# A nanobody against a FeoA family protein

## The starting interface

The target is a FeoA family protein from Paratractidigestivibacter sp., and the binder is a nanobody, numbered sequentially along its chain. All structures and outcomes here come from computed models rather than measurements.

Target sequence: MAMEAVMGGVVAKPQAQAPATVSGALPLAMLGEDEVATVCRVKGSSELRKHLSDLGLVEGAQVKVISRVDGDVIVNVKGARLALNRAMSSHVMVSL

Starting binder: QVQLQESGGGLVQPGGSLRLSCAASGRLDGVVYPSWFRQAPGKEREFVAVARVIPPGTFYADSVQGRFTVSRDDAKNTVYLQMNSLKPEDTAVYYCAIFKKISSTRFDEYWGQGTQVTVSA

Backbone model:
């Protein structure tokens, strides 16, 4: 199985690899219960991004969805349970 | 293995509409996230829309909320993106992607080759 990641402008062609860029991240708001994902990017105002960062939602952090209703989620991050409303969870992009 | 084939892209005037289709070959059993992404020239690929199958639900990027609708036709194994009120900033290559749950910690990713959408002022 060979996968190719496109990283702009050079002759590409390695057999299989993933670059460091985020290419398939979904909003955390869409994940189902018990699904585990890794934070790729946090979007939004600088104030929102700092708030989410202070809660532990930073690049590389693992997040497990404990429960969800619509886009509101309760998640586990670093052993702590956090309640995120839809506005917050929609700005946390995760890779599955 | 799942292979994806997009169609429906093209050139359209601002305010116009297009419908993209993504036909999947292979079985899509279980929990899957049929999704649309796009990549404008010189920019990173970005999320557009997702239609979770089990339980059903949809989510849209802020920039397309209210203008785009993602849907599925399970009998045809096909995912759609209806794009209305198109703007020049919607110009991009649009990719169909499907994330298929293998376990709570592992998903397989499948990607199409992309279809060009151009909205010219």
């Amino acid at each position: 199985m060979a996968m190719e990641a496109v990283m702009g402008g050079v002759v590409a062609k390695p057999q299989a690899q993933a670059p460091a860029t985020v290419s398939g991240a979904l909003p955390l708001a869409m994940l189902g219960e018990d699904e585990v994902a890794t934070v790729c990017r946090v979007k939004g105002s600088s104030e929102l991004r700092k708030h989410l960062s202070d809660l532990g939602l930073v690049e590389g952090a693992q997040v497990k969805v404990i429960s969800r209703v619509d886009g509101d989620v309760i998640v586990n991050v670093k052993g702590a349970r956090l309640a995120l409303n839809r506005a917050m969870s929609s700005h946390v992009m995760v890779s599955l | 293995q799942v292979q994806l084939q997009e169609s429906g892209g093209g050139l359209v005037q601002p305010g116009g509409s297009l419908r993209l289709s993504c036909a999947a070959s292979g079985r899509l059993d279980g929990v899957v996230y049929p999704s649309w992404f796009r990549q404008a020239p010189g920019k990173e690929r970005e999320f557009v829309a997702v239609a979770r199958v089990i339980p059903p639900g949809t989510f849209y990027a802020d920039s397309v909320q209210g203008r785009f609708t993602v849907s599925r036709d399970d009998a045809k194994n096909t995912v759609y993106l209806q794009m209305n009120s198109l703007k020049p900033e919607d110009t991009a290559v649009y990719y169909c992607a499907i994330f298929k749950k293998i376990s709570s910690t592992r998903f397989d990713e499948y990607w199409g080759q992309g279809t060009q959408v151009t909205v010219s002022a």

The binder's F37, F47, V50 and F99 gather around the target's L26, in an exposed loop. CDR2 covers the target's helical M30, while CDR3 lies along a strand containing E35 and V36. Each trial is compared with the baseline, the best design up to that point.

## Around the target's E35 and G24

The binder's Y33 touches the target's L26, M30 and L31 and hydrogen-bonds to E35 and the M30 and G32 backbone. The binder's R52 meets M30 and forms a salt bridge with E35. True or false: Y33→N with R52→N would cost predicted binding?

True, and heavily. The model cannot place this variant reliably. Asparagine is probably too short to replace either residue, though their separate roles remain unresolved.

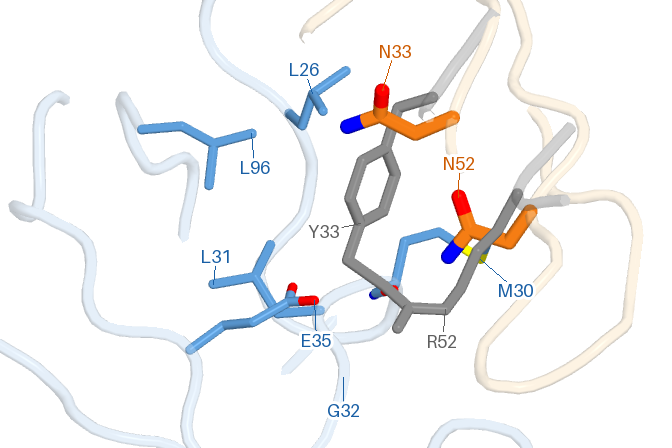
Y33→N and R52→N, overlaid on the earlier pose near the target's M30 and E35, with old side chains gray, new ones orange and target residues blue. Throughout, dashed lines are the polar contacts of just the one model drawn; only those that persist from model to model count as bonds in the text.

The binder's T58 grazes the target's M30 and R86, and F99 rests against G24, L26 and L96. K101 pairs with the target's E35, and S104 bonds backbone to backbone with V36. Is predicted binding enhanced by T58→F, F99→M, K101→T and S104→K?

No, it is greatly diminished, and the binder moves. F58 remains peripheral, M99 misses L26, T101 loses the salt bridge, and K104 touches D34 without the V36 bond. Several losses probably add up.

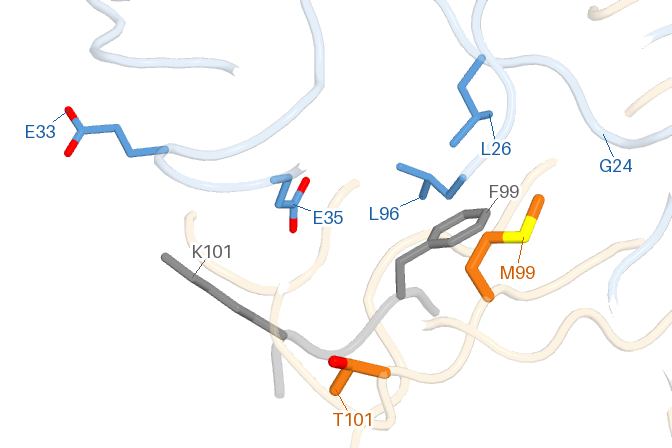
F99→M and K101→T near the target's G24, L26, E35 and L96.

The binder's F99 sits against the target's G24, L26 and L96, while E109 has no lasting contact. Do F99→Y and E109→K cost us any predicted binding?

No, the design gains, and becomes the baseline. Y99 keeps L26 and L96 and hydrogen-bonds to the target's G24 backbone. K109 only brushes Q15 and S23, and the binder's S104 gains a bond to the D34 backbone. Adding a hydroxyl while keeping the ring plausibly helps, but neither substitution is tested alone.

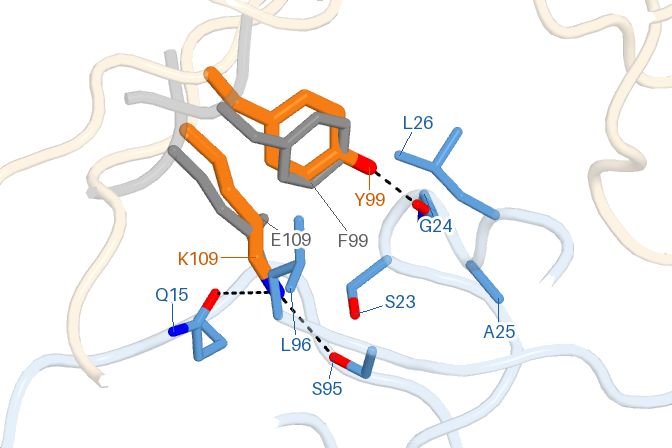
F99→Y and E109→K near the target's S23, G24, L26 and L96.

The binder's Y33 retains its hydrogen bonds, V50 touches the target's L26 and M30, R52 now bonds to the M30 backbone, and D108 makes no regular contact. Is the interaction likely to be reinforced by Y33→G, V50→F, R52→T and D108→Y?

No, it is likely undermined severely, and no dependable placement emerges. Glycine removes the tyrosine's whole side chain, and phenylalanine may crowd the space that valine fills.

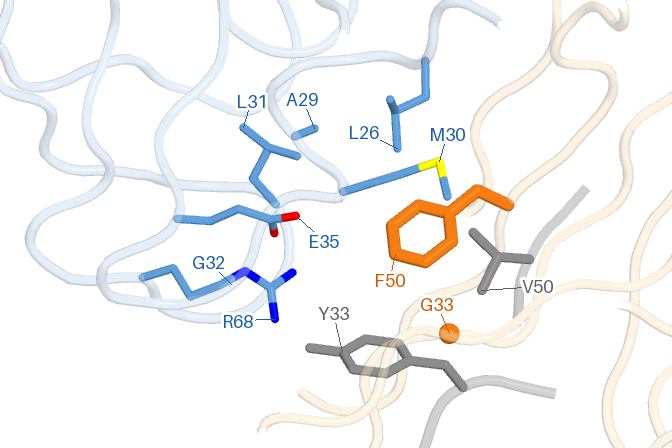
Y33→G and V50→F near the target's L26, M30 and E35.

The binder's S35 skims the target's L26, beside Y99 with its bond to G24. True or false: S35→R with Y99→S would cost predicted binding?

True, binding is lost in the model. R35 takes over the G24 backbone bond, but S99 only grazes L96, and the binder shifts until its F47 and V50 leave L26. A replacement hydrogen bond apparently cannot make up for lost nonpolar cover.

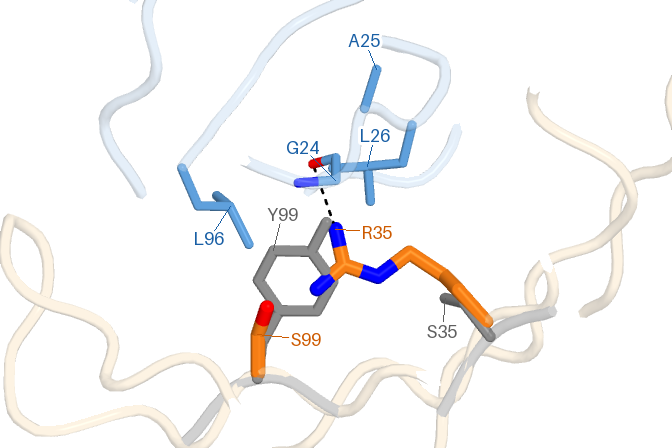
Y99→S and S35→R near the target's G24, L26 and L96, with the old binder overlaid on the new pose.

The binder's Y99 contacts the target's G24, L26 and L96, and S104 bonds to the D34 and V36 backbone. Is predicted binding enhanced by Y99→L and S104→I?

No, it is diminished. L99 keeps only L96, and I104 loses both bonds. Leucine lacks tyrosine's reach and hydroxyl, while branched isoleucine may fit poorly beside an acidic strand.

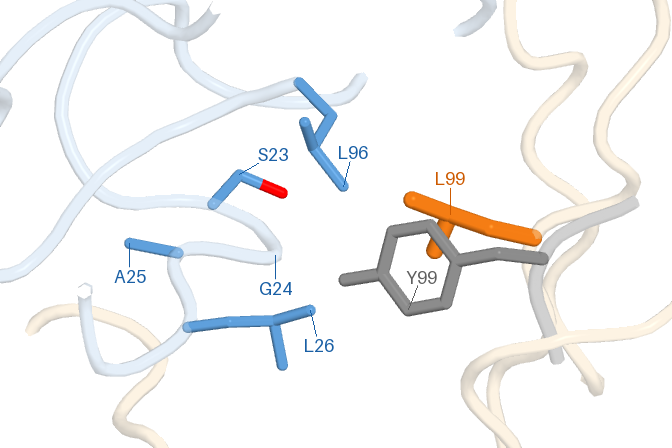
Y99→L near the target's G24, L26 and L96.

## The strand edge and the M30 patch

The binder's P34 has no stable contact, G57 just reaches the target's M30, S104 bonds to D34 and V36, and T105 leans on V36. Do P34→G, G57→A, S104→N and T105→A cost us any predicted binding?

No, they bring a gain, and all four enter the baseline. A57 settles against M30, while the binder's R52 lets go of it. N104 keeps the V36 bond and touches D34 without bonding, A105 still meets V36, and G34 stays clear. Alanine's methyl against methionine may help, but the contacts do not single out a cause.

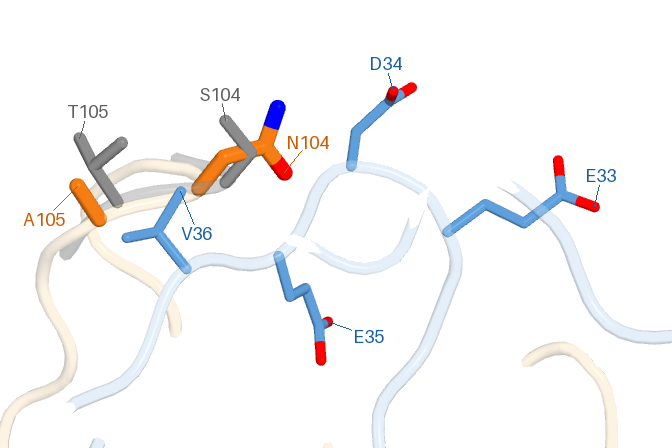
S104→N and T105→A beside the target's D34, E35 and V36.

The binder's Y33 bonds to the target's M30, G32 and E35, A57 touches M30, F107 lies against E35 and L96, and K109 now bonds to S95. Is the interaction likely to be reinforced by Y33→L, A57→F, F107→R and K109→I?

No, it is likely undermined sharply. F57 reaches the target's R68, R107 bonds to V36 and L96, and I109 meets G24. However, L33 holds only L26, the binder slides, and K101 loses its salt bridge. Leucine's inability to replace the tyrosine's hydrogen bonds is a plausible cause.

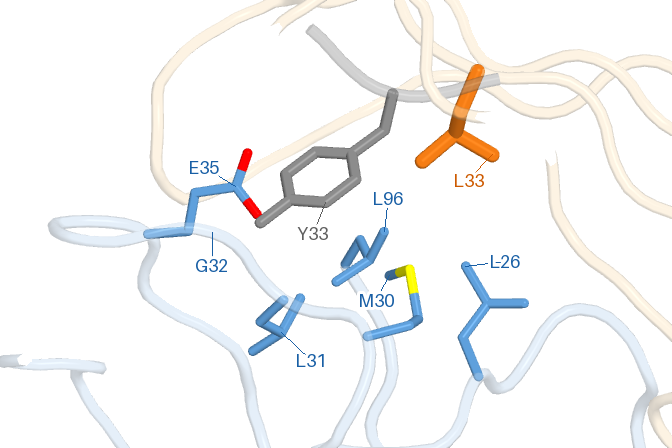
Y33→L near the target's L26, M30, G32 and E35.

Besides Y33 and its hydrogen bonds, the binder has S35 grazing the target's L26, T58 grazing M30, and N104 along D34 and V36. True or false: Y33→R, S35→L, T58→S and N104→G would cost predicted binding?

True, by a large margin. R33 forms a salt bridge with E35, L35 meets L26, and S58 stays marginal. But G104 detaches, and in the shifted complex the binder's V50, A57 and Y99 lose nonpolar contacts. Charge pairing seems insufficient to replace what is removed.

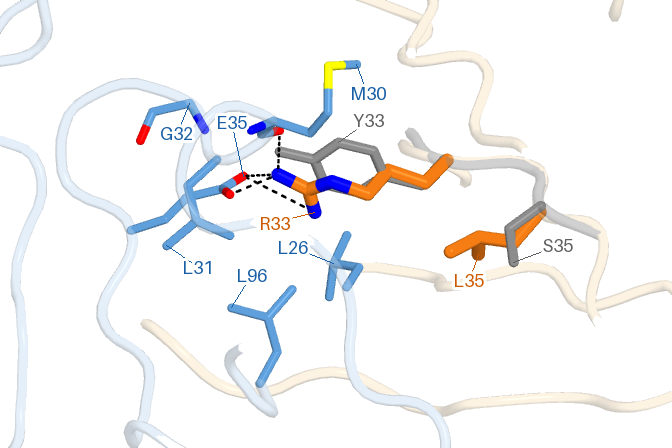
Y33→R and S35→L near the target's L26, M30 and E35, with the old binder overlaid on the new pose.

The binder's R52 pairs with the target's E35, and F59 spreads across P27, A29, M30, R86 and S90. Is predicted binding enhanced by R52→F and F59→Y?

No, it is diminished, and the nanobody docks differently. F52 meets A29 and R86, while Y59 keeps only S90. The missing salt bridge or the added hydroxyl could be responsible.

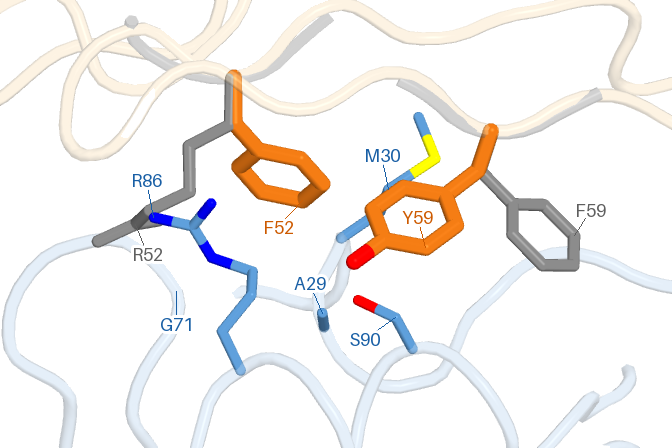
F59→Y and R52→F near the target's A29, R86 and S90, with the old binder overlaid on the new pose.

The binder's Y99 bonds to the target's G24 and touches L26, while N104 lines D34 and V36. Do Y99→F and N104→Y cost us any predicted binding?

Yes, the model shows a loss. F99 contacts G24, L26 and L96 but has no hydroxyl to bond with. Y104 merely skims D34, and the binder's K101 loses its salt bridge. Nonpolar contact apparently does not offset these missing polar links.

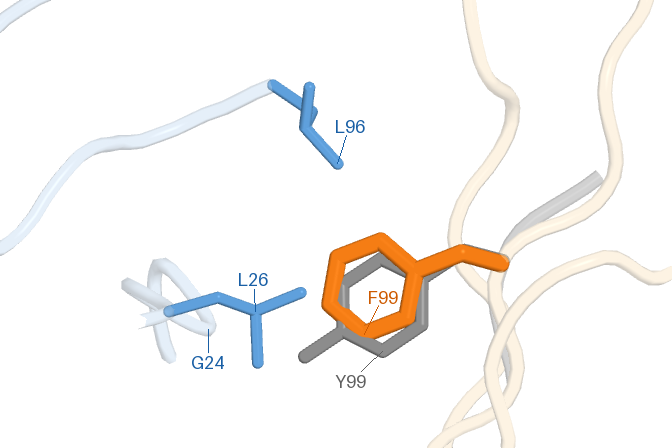
Y99→F near the target's G24, L26 and L96.

The binder's Y33 and F107 both contact the target's E35 and L96, while T58 grazes M30 and F59 covers it. Is the interaction likely to be reinforced by Y33→A, T58→L, F59→P and F107→Y?

No, it is likely undermined badly, leaving the model unsure where the binder sits. Losing Y33 again is a reasonable suspect, although proline could also distort CDR2.

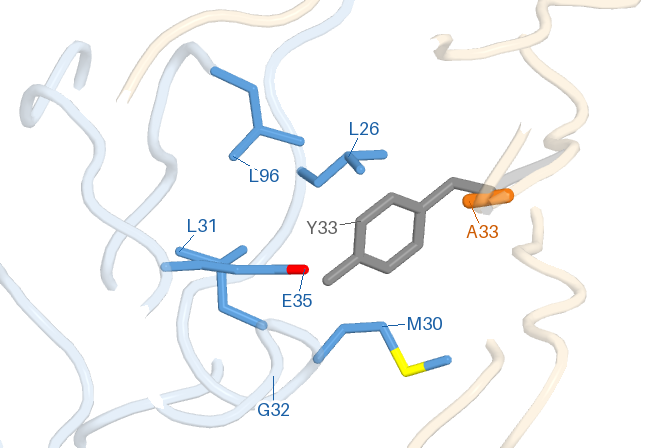
Y33→A, overlaid on the earlier pose near the target's L26, M30, G32 and E35.

## The flanks of the binding surface

The binder's F59 spans the target's P27, A29, M30, R86 and S90, and F107 lies against E35 and L96. True or false: F59→V with F107→R would cost predicted binding?

False; binding is roughly retained in the model, and the baseline stays. V59 keeps P27 and M30. R107 still touches L96, bonds to the V36 backbone and pairs with E35. These and other new contacts may offset the loss of the binder's K101 salt bridge and its bonds from Y33 to G32 and K109 to S95.

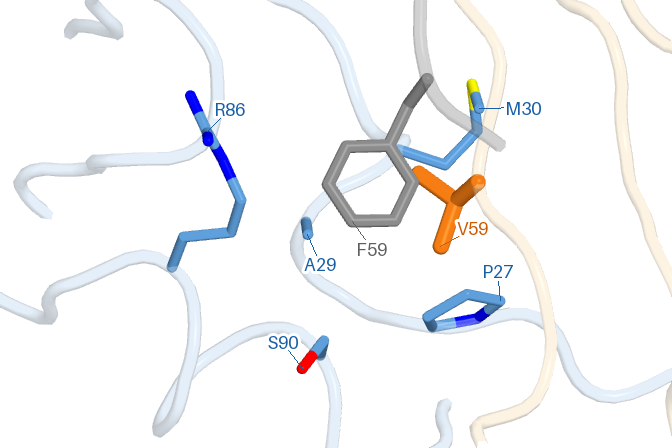
F59→V near the target's P27, M30, R86 and S90.

Neither G30 nor S103 of the binder touches the target consistently. Is predicted binding enhanced by G30→N and S103→T?

No, it is essentially unaltered, and neither is kept. N30 and T103 also stay clear of the target, which probably explains the tolerance.

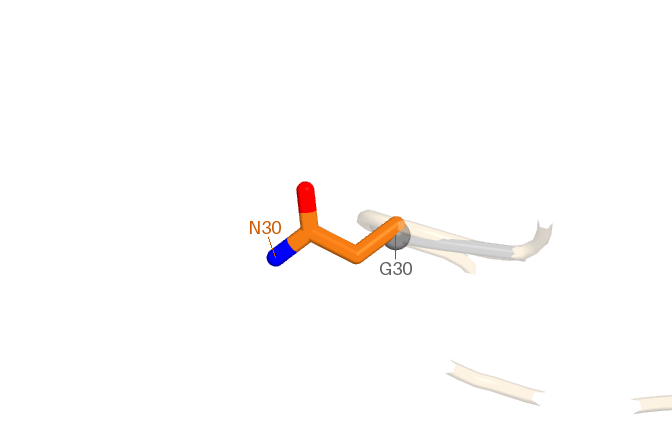
G30→N, with the old binder overlaid on the new pose and no target residue close enough to draw.

The binder's A57 and, faintly, T58 touch the target's M30. Y99 bonds to G24, and F107 meets E35 and L96. Do A57→E, T58→H, Y99→W and F107→L cost us any predicted binding?

Yes, the prediction worsens. E57 pairs with the target's R68 but sits near the like-charged D70, and H58 remains peripheral. W99 covers L26 and L96 without the G24 bond, and L107 keeps only L96. The binder's K101 and N104 also lose their polar links, so the losses probably outweigh the new charge pair.

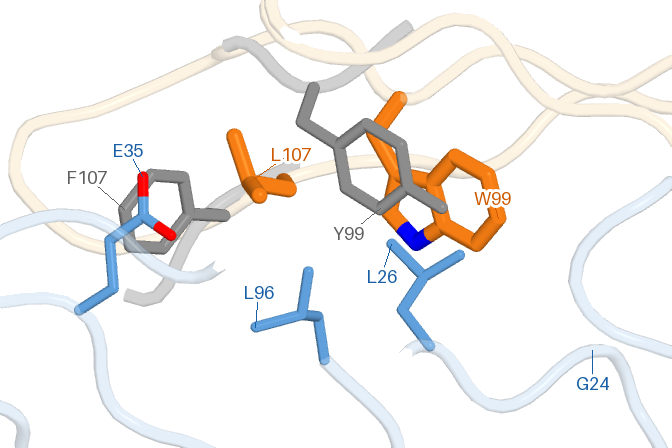
Y99→W and F107→L near the target's G24, L26, E35 and L96.

The binder's F59 covers the target's P27 and M30 and their neighbors, while N104 follows D34 and V36. Is the interaction likely to be reinforced by F59→L and N104→Y?

No, it is likely left as is, and the baseline stands. L59 keeps P27 and M30, Y104 touches D34 and E35 with the V36 bond intact, and the binder's D62 gains a bond to the target's H91. Since Y104 is tolerated here, its earlier loss alongside Y99→F may owe more to the missing hydroxyl at 99.

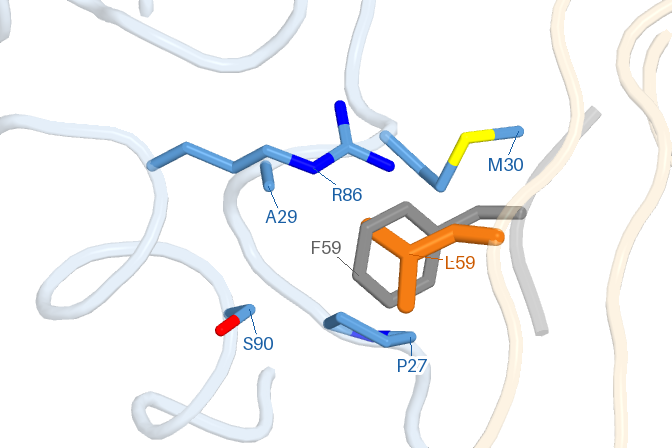
F59→L near the target's P27, M30, R86 and S90.

## The interface as a whole

The best design carries P34→G, G57→A, F99→Y, S104→N, T105→A and E109→K. It is predicted to bind far better than the starting nanobody, with a confidently modelled interface.

Final binder: QVQLQESGGGLVQPGGSLRLSCAASGRLDGVVYGSWFRQAPGKEREFVAVARVIPPATFYADSVQGRFTVSRDDAKNTVYLQMNSLKPEDTAVYYCAIYKKISNARFDKYWGQGTQVTVSA

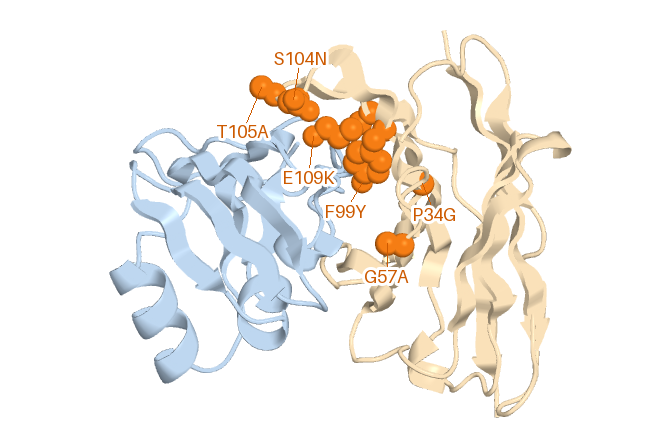
The final complex, with the target pale blue, the binder pale orange and side chains that differ from the start as orange spheres.

The predictions favor nonpolar cover over the target's L26, P27 and M30, supplied by the binder's F47, V50, A57 and F59. Valine or leucine at 59 is tolerated in the combinations tried.

They also favor two binder tyrosines that combine a ring with hydrogen bonding: Y33, reaching the target's E35 and the M30 and G32 backbone, and Y99, reaching the G24 backbone. Every variant replacing either tyrosine fares worse, those at 33 drastically, though always alongside other substitutions.

The target's acidic E35 appears to want positive partners, here the binder's R52 and K101, with R107 a possible stand-in for the latter. At binder position 104, keeping the backbone bond to the target's V36 seems more important than side-chain size. The models discourage giving up that bond, either tyrosine or the cover on L26 in exchange for a new charge pair or extra bulk.